The starting design is a 118-residue nanobody that cannot be placed with confidence anywhere on its target, a ParE-like toxin domain protein from a bacterial type II toxin-antitoxin system. All structures and binding outcomes described here come from computation, not from experiment.

Target sequence: MKIFQMMRFKNYAKKLPRHFQQVVLDAVEDIMANPDAGELKKGDLAGFRVHKFTMGRQLILMAYKVENDSLVLYQAGPHENFYKNLKRYLKEIGG

Starting nanobody: QVQLQESGGGLVQAGGSLRLSCAASAAISSFDYMGWYRQAPGKERAAAAAALRGRPYYAADSVKGRFTISRDNAKNTVYLQMNSLKPEDTAVYYCAALSLFVVDEPYWGQGTQVTVSS

A model of the two together, with the target as the first chain:
């Protein structure tokens, strides 16, 4: 399975301390091992899955799609406003 | 800045084995993704096998069970063990490396030719 990251995901992960980047990579490896682990979303976010993991003492959500044997990482961040921010991002990139 | 150099290619009879090596000019522990790609004559370069942080996670259907990716951090080297080789495995094999959150595109090696005769 190939891995792609959208700019918003990359910019979030890039700014993390290296030890938190490793936590994000652990989460990526978890969904690569089981792509159906994330909760399948409906409605405006149809086709997206969201995986949850702990980073430090905070719950982090990670939105992704699996397309043509590729994992596409869209957004990661805390639960507050996560879906609102994701919907806004999808409108900005036209997809 | 990072240089990757493949070696270990050559001519081998069908059913034979080869081990490709990819030496890196920087510590391979700094890369999150390491993979092997191949390009047969007249075809596009395609992924053959890949690992994330040293754990194999991808193999093309045509090579599953025959090709094994591994690495040796102390030697800054990634390996592709190719067993039960077939003429259709004939290609130039490329090593690729990526720091997932830091760079947009992989570093590529120059390639090594593998030729499998029937």
């Amino acid at each position: 399975m190939k891995i792609f990251q959208m700019m918003r995901f990359k910019n979030y992960a890039k700014k993390l301390p290296r030890h938190f980047q490793q936590v994000v990579l652990d989460a990526v490896e978890d969904i690569m091992a089981n792509p159906d682990a994330g909760e399948l979303k409906k409605g405006d976010l149809a086709g997206f899955r969201v995986h949850k993991f702990t980073m430090g003492r905070q719950l982090i959500l990670m939105a992704y799609k699996v397309e043509n044997d590729s994992l596409v990482l869209y957004q990661a961040g805390p639960h507050e406003n996560f879906y609102k921010n994701l919907k806004r991002y999808l409108k900005e990139i036209g997809g | 800045q990072v240089q990757l150099q493949e070696s270990g290619g050559g001519l081998v009879q069908a059913g034979g084995s080869l081990r490709l090596s990819c030496a890196a000019s920087a510590a391979i522990s700094s890369f999150d993704y390491m993979g092997w790609y191949r390009q047969a004559p007249g075809k596009e370069r395609a992924a053959a096998a890949a690992a994330l942080r040293g754990r194999p996670y991808y193999a093309a259907d045509s090579v599953k069970g025959r090709f094994t990716i591994s690495r040796d951090n102390a030697k800054n080297t990634v390996y592709l063990q190719m067993n039960s080789l077939k003429p259709e495995d004939t290609a130039v094999y490329y090593c690729a490396a990526l720091s997932l959150f830091v760079v947009d595109e992989p570093y590529w090696g120059q390639g090594t030719q593998v030729t499998v005769s029937s």

Residues are numbered sequentially along each chain, without an antibody numbering scheme. Each mutant is built on the best design so far, the current lead, and compared with it.

## Mutant 1: F101T/V103E

F101T/V103E, in the nanobody's CDR3, scores below the starting design. An aromatic ring gives way to a small polar side chain, and a valine to an acid. Neither design has a reliable binding mode, so no contact can account for the difference.

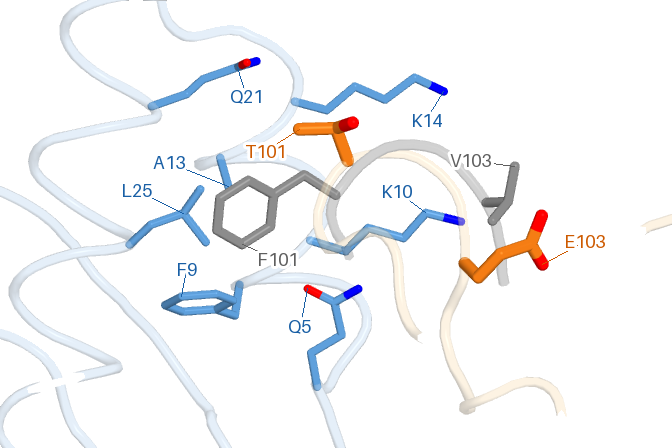
F101T/V103E near target F9, K14 and Q21, with old side chains in gray, new ones in orange and target residues in blue. The close-ups each come from a single predicted structure, whose polar contacts are dashed; only those that persist from model to model count as bonds in the text.

## Mutant 2: F101A

On its own, F101A is also inferior by the score. Trimming the ring to a methyl group removes hydrophobic surface, but the placement is still too uncertain to say what that surface might meet. The starting design remains the current lead.

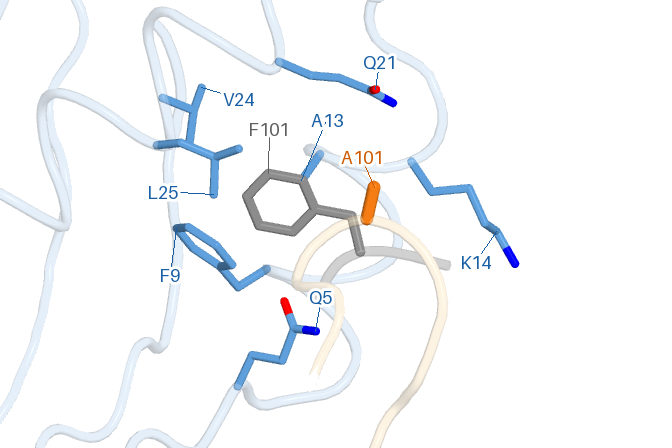
F101A near target F9, A13 and V24.

## Mutant 3: V102S/V103D

With V102S/V103D, predicted affinity increases greatly, and the pair is carried forward. The nanobody now takes up a defined position, with the S102 main chain hydrogen-bonded to target K10 and D103 forming a salt bridge with target K14. Polar residues plausibly suit this lysine-bearing helix better than two valines, although neither change is tested alone.

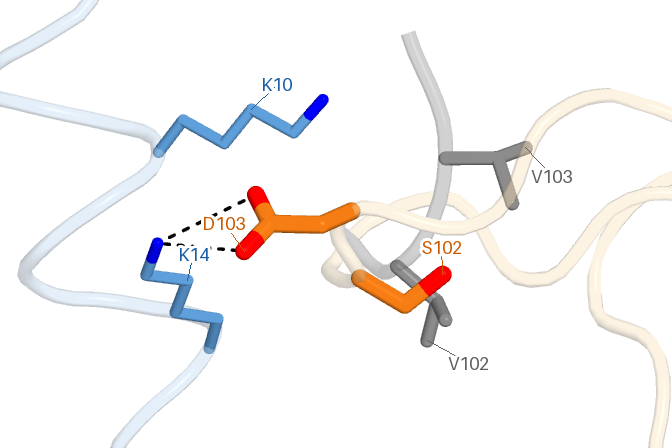
V102S/V103D beside target K10 and K14.

## Mutant 4: Y57H/D103W

Y57H/D103W is predicted to destabilize the complex and is discarded. In CDR2, H57 keeps the tyrosine's contact with target M32 and adds hydrogen bonds to the main chain of target M1. In CDR3, W103 only grazes target K10, and binder D104 takes over the salt bridge to K14. Binder L52 loses its contact with target L25, while F101 and S102 lose their main-chain hydrogen bonds. The bulky tryptophan may unsettle CDR3, but the two effects cannot be separated.

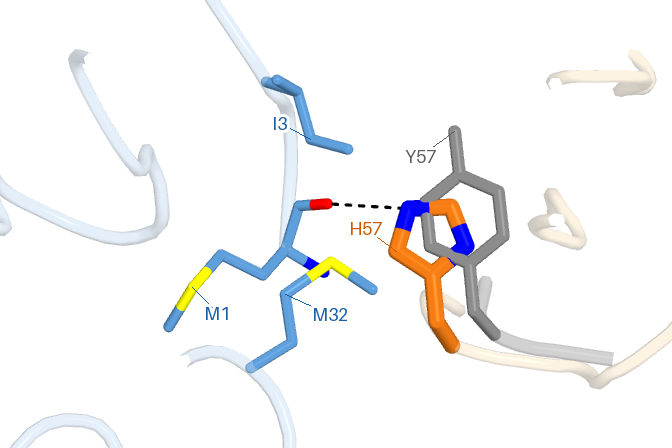
Y57H beside target M1, I3 and M32.

## Mutant 5: F101Y

F101Y scores far below the current lead. The original phenylalanine nestles among target Q5, F9, A13, Q21, V24 and L25, and its main chain hydrogen-bonds to Q21. With tyrosine, the nanobody can no longer be placed reliably. This largely nonpolar pocket probably lacks either room or a partner for the added hydroxyl.

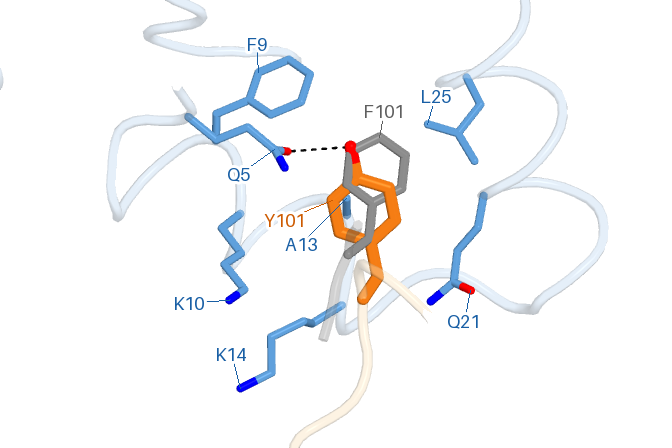
F101Y near target F9, A13, Q21 and L25.

## Mutant 6: Y57I

Y57I is computed to be strongly favorable and joins the current lead. Where tyrosine rested only on target M32, isoleucine contacts both I3 and M32 and forms a backbone-to-backbone hydrogen bond with target M1. Its neighbor, binder Y58, now lies against target M1 and K2, although binder D32 loses a hydrogen bond to target Q22. A compact, branched hydrophobe seems to let CDR2 settle along the target's N-terminal segment.

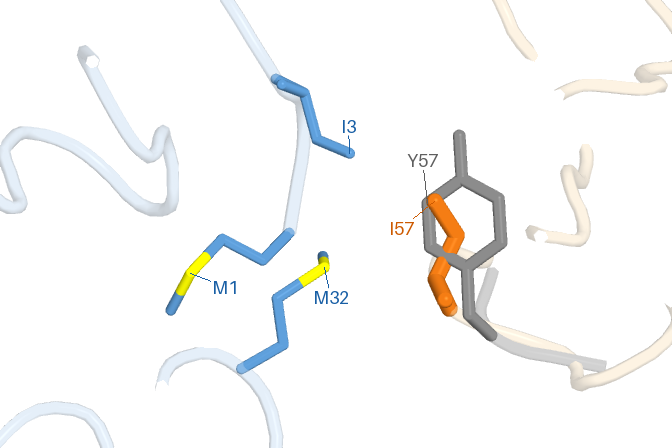
Y57I beside target M1, I3 and M32.

## Mutant 7: L98S

L98S leaves predicted affinity essentially unchanged and is not retained. Neither leucine nor serine at this CDR3 position makes a persistent contact with the target, consistent with the indifference to size and polarity.

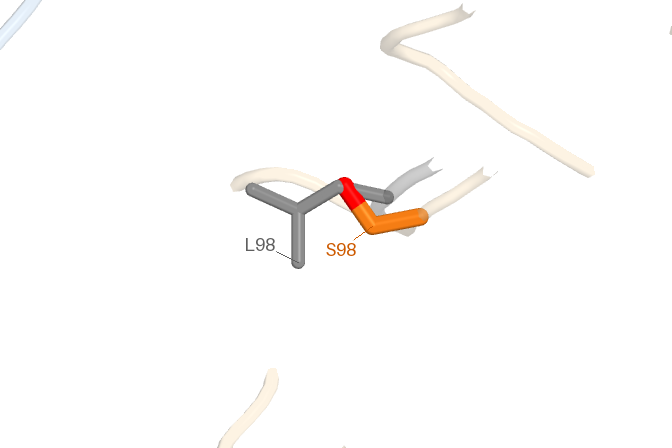
L98S, with no target residue near enough to draw.

## Mutant 8: L52H

Predicted affinity decreases sharply with L52H. The CDR2 leucine lies against L25 and E29 on a target helix, whereas the histidine mutant has no dependable placement. A rigid, polar ring may be a poor substitute for an aliphatic side chain on this surface.

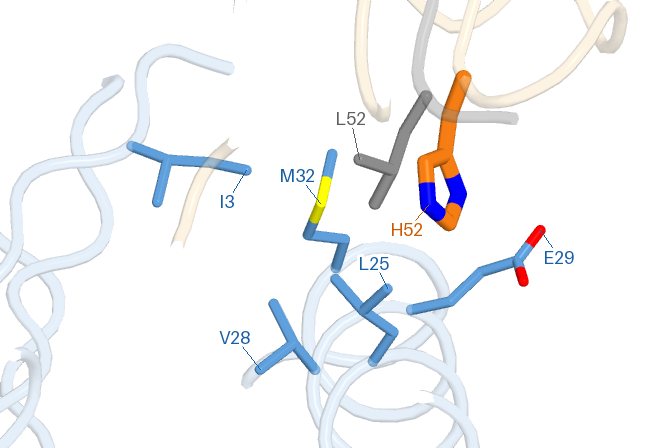
L52H near target L25, V28 and E29.

## Mutant 9: R55K

R55K scores level with the current lead, which keeps its arginine. Both side chains merely brush target E29, so exchanging one positive charge for another at this edge of CDR2 appears to matter little.

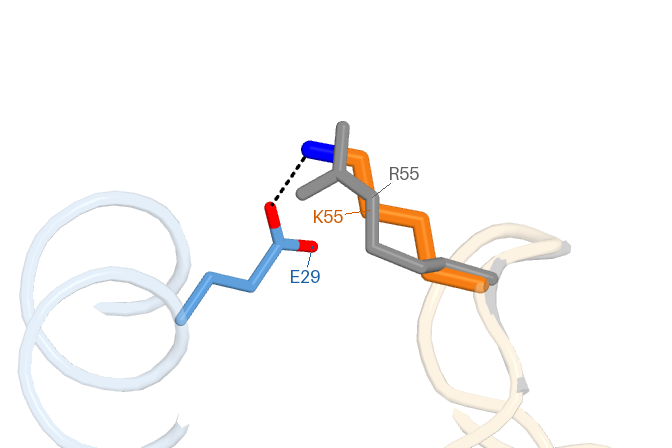
R55K beside target E29.

## Mutant 10: F101I

F101I is markedly inferior by the score. Isoleucine touches target A13, K14, Q21 and L25, but loses the ring's contacts with Q5, F9 and V24 and the hydrogen bond to Q21. The nanobody shifts, bringing its Y33 and L100 against target I3 and its R53 against target D26. Meanwhile, binder I57 and Y58 give up much of their hold on the target's N-terminus. Hydrophobicity alone seems insufficient without the ring's shape and reach.

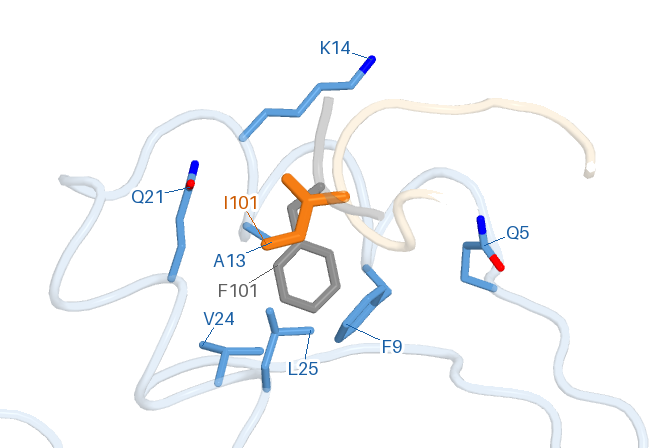
F101I among target F9, A13, V24 and L25.

## Mutant 11: Y58M/L100Y

The combination Y58M/L100Y is computed to be highly unfavorable. Binder M58 keeps no lasting contact where tyrosine covered target M1 and K2, and Y100 leans on target Q5 without the leucine's main-chain hydrogen bond. Binder I57 also loses its bond to M1 and its contact with M32. New hydrogen bonds from binder S30 and D32 to target R18 and Q22 evidently do not compensate. Either change, or both, could be responsible.

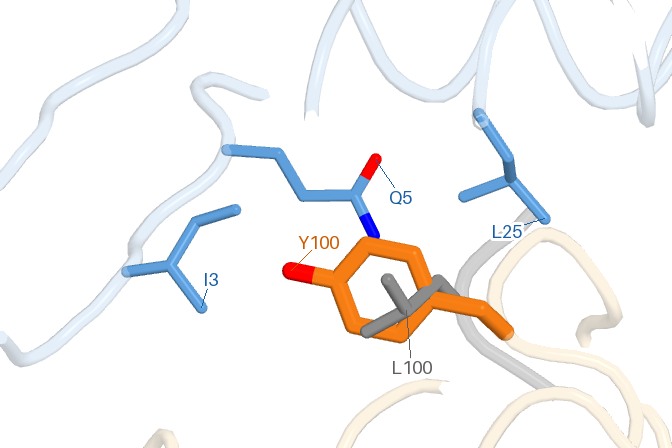
L100Y beside target I3, Q5 and L25.

## Mutant 12: F101E

F101E is predicted to destabilize the complex severely. The ring's extensive packing is replaced by no credible binding mode at all. Burying a carboxylate among target F9, V24 and L25 would carry a heavy desolvation cost, which fits the view that this pocket needs both a nonpolar surface and the right shape.

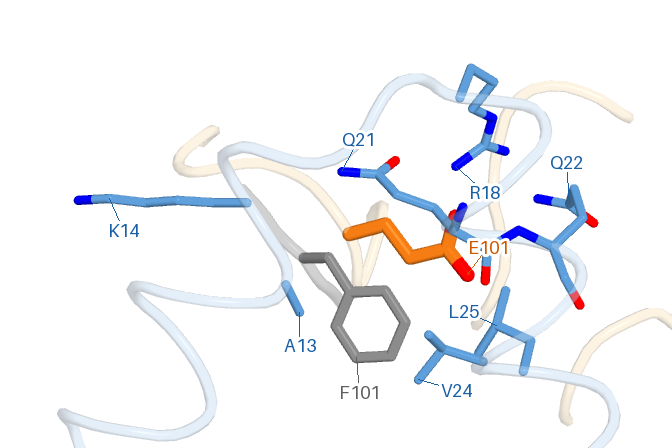
F101E, laid onto the earlier design's pose, near target A13, Q21, V24 and L25.

## Mutant 13: I57D

With I57D, predicted affinity decreases substantially. Aspartate makes only glancing contact with target M1 and M32, losing the packing against I3 and the main-chain hydrogen bond. Binder Y58 comes away from target M1 and K2, though S30 gains a bond to target R18. A short, charged side chain is probably ill-suited to this hydrophobic patch.

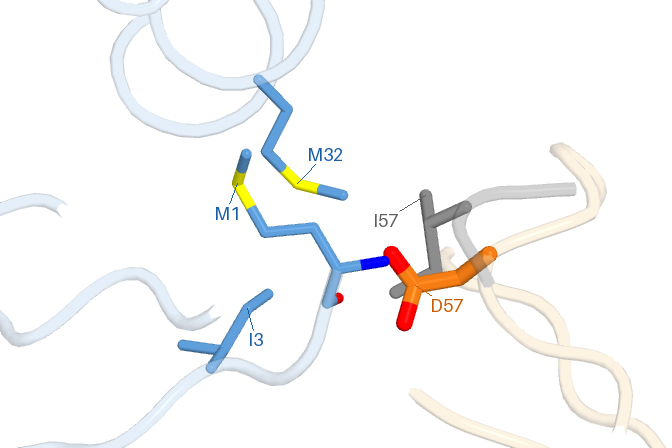
I57D beside target M1, I3 and M32.

## Mutant 14: L52R

L52R scores below the current lead. Arginine preserves the leucine's contacts with target L25 and E29, adding hydrogen bonds to Q22 and salt bridges to D26 and E29. However, binder R53 loses its own salt bridges to those acids and its contact with L25. The new arginine thus seems mainly to displace its neighbor, and gains at binder Y33 and L100 do not offset the cost.

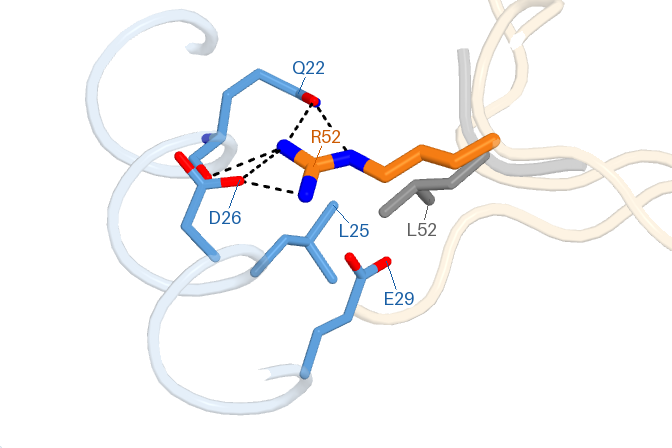
L52R beside target Q22, L25, D26 and E29, with the old binder laid onto the new pose.

## Mutant 15: S99N

S99N is superior by the score and enters the current lead. Serine at this CDR3 position has no consistent partner, whereas the longer asparagine hydrogen-bonds to target R18. In CDR1, the S30 main chain also bonds to R18, and D32 regains its bond to target Q22. The amide may help organize a polar network around the arginine.

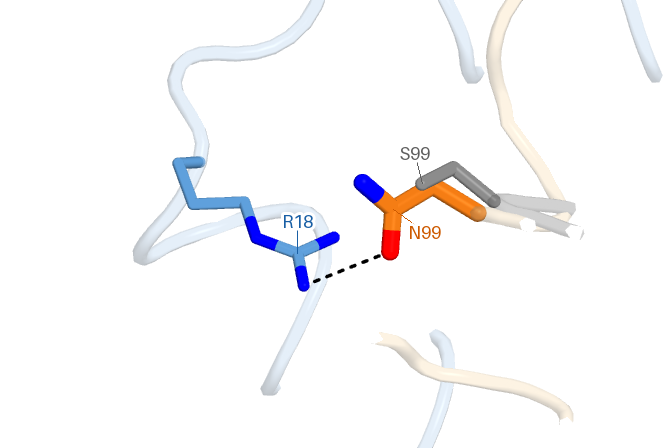
S99N beside target R18.

## Mutant 16: I57F

I57F is computed to be unfavorable, so isoleucine stays. Phenylalanine makes the same main-chain bond to target M1 and touches the same I3 and M32, and the contacts therefore do not explain the result. Taken with the tyrosine, it suggests that an aromatic ring fits less well here.

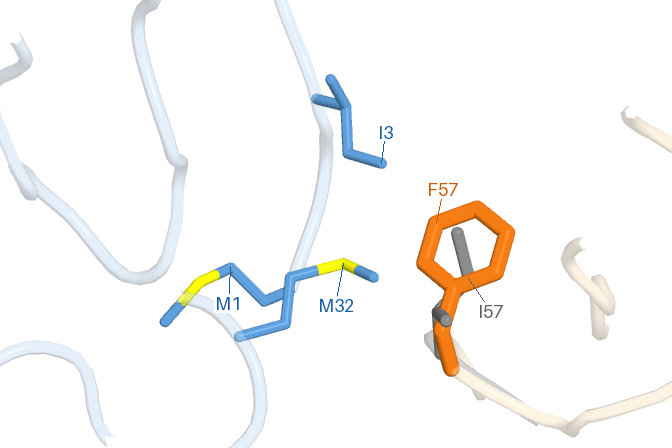
I57F beside target M1, I3 and M32.

## Mutant 17: P56E

P56E is neutral by the score and is not adopted. Neither proline nor glutamate at this CDR2 position engages the target steadily, and the added charge brings no predicted benefit.

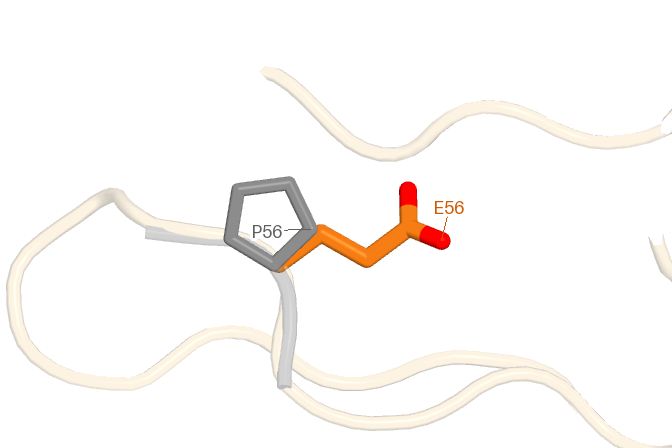
P56E, with no target residue near enough to draw.

## The resulting design

The best design overall carries Y57I/S99N/V102S/V103D. It scores far above the starting nanobody, and its interface is predicted with confidence.

Final nanobody: QVQLQESGGGLVQAGGSLRLSCAASAAISSFDYMGWYRQAPGKERAAAAAALRGRPIYAADSVKGRFTISRDNAKNTVYLQMNSLKPEDTAVYYCAALNLFSDDEPYWGQGTQVTVSS

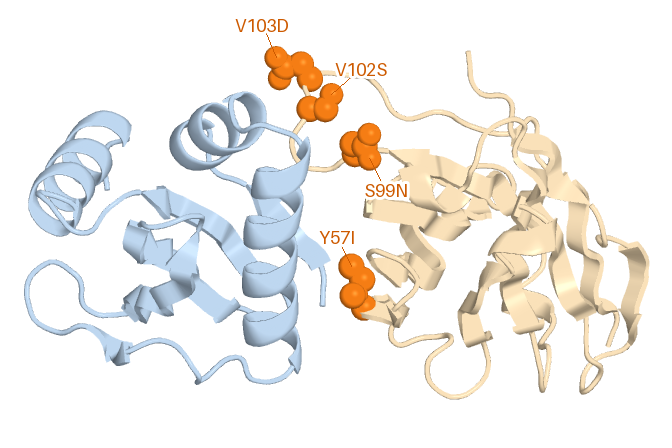
The whole final complex, with the target in pale blue, the binder in pale orange and side chains that differ from the start as orange spheres.

The predictions favor a hydrophobic center with polar contacts around it. At binder position 101, they favor phenylalanine, seated among target F9, A13, V24 and L25, over tyrosine, isoleucine, glutamate or alanine. At position 57, they favor a branched aliphatic side chain against target I3 and M32, rather than an aromatic or acidic one, with Y58 alongside target M1 and K2. Leucine is preferred to histidine or arginine at position 52, leaving binder R53 to pair with target D26 and E29.

Around this center, the modelled interface uses an amide at binder position 99 and an acid at 32 to engage target R18. The main chains of binder S30, L100 and S102 bond to target R18, Q5 and K10, respectively. A small polar residue at 102 and an acid at 103, facing target K14, are favored as a pair. Binder positions 55, 56 and 98 tolerate the changes tried but gain nothing from them. The computed results argue against placing polar groups in the hydrophobic sites, or adding a charge that merely competes for a neighbor's partners.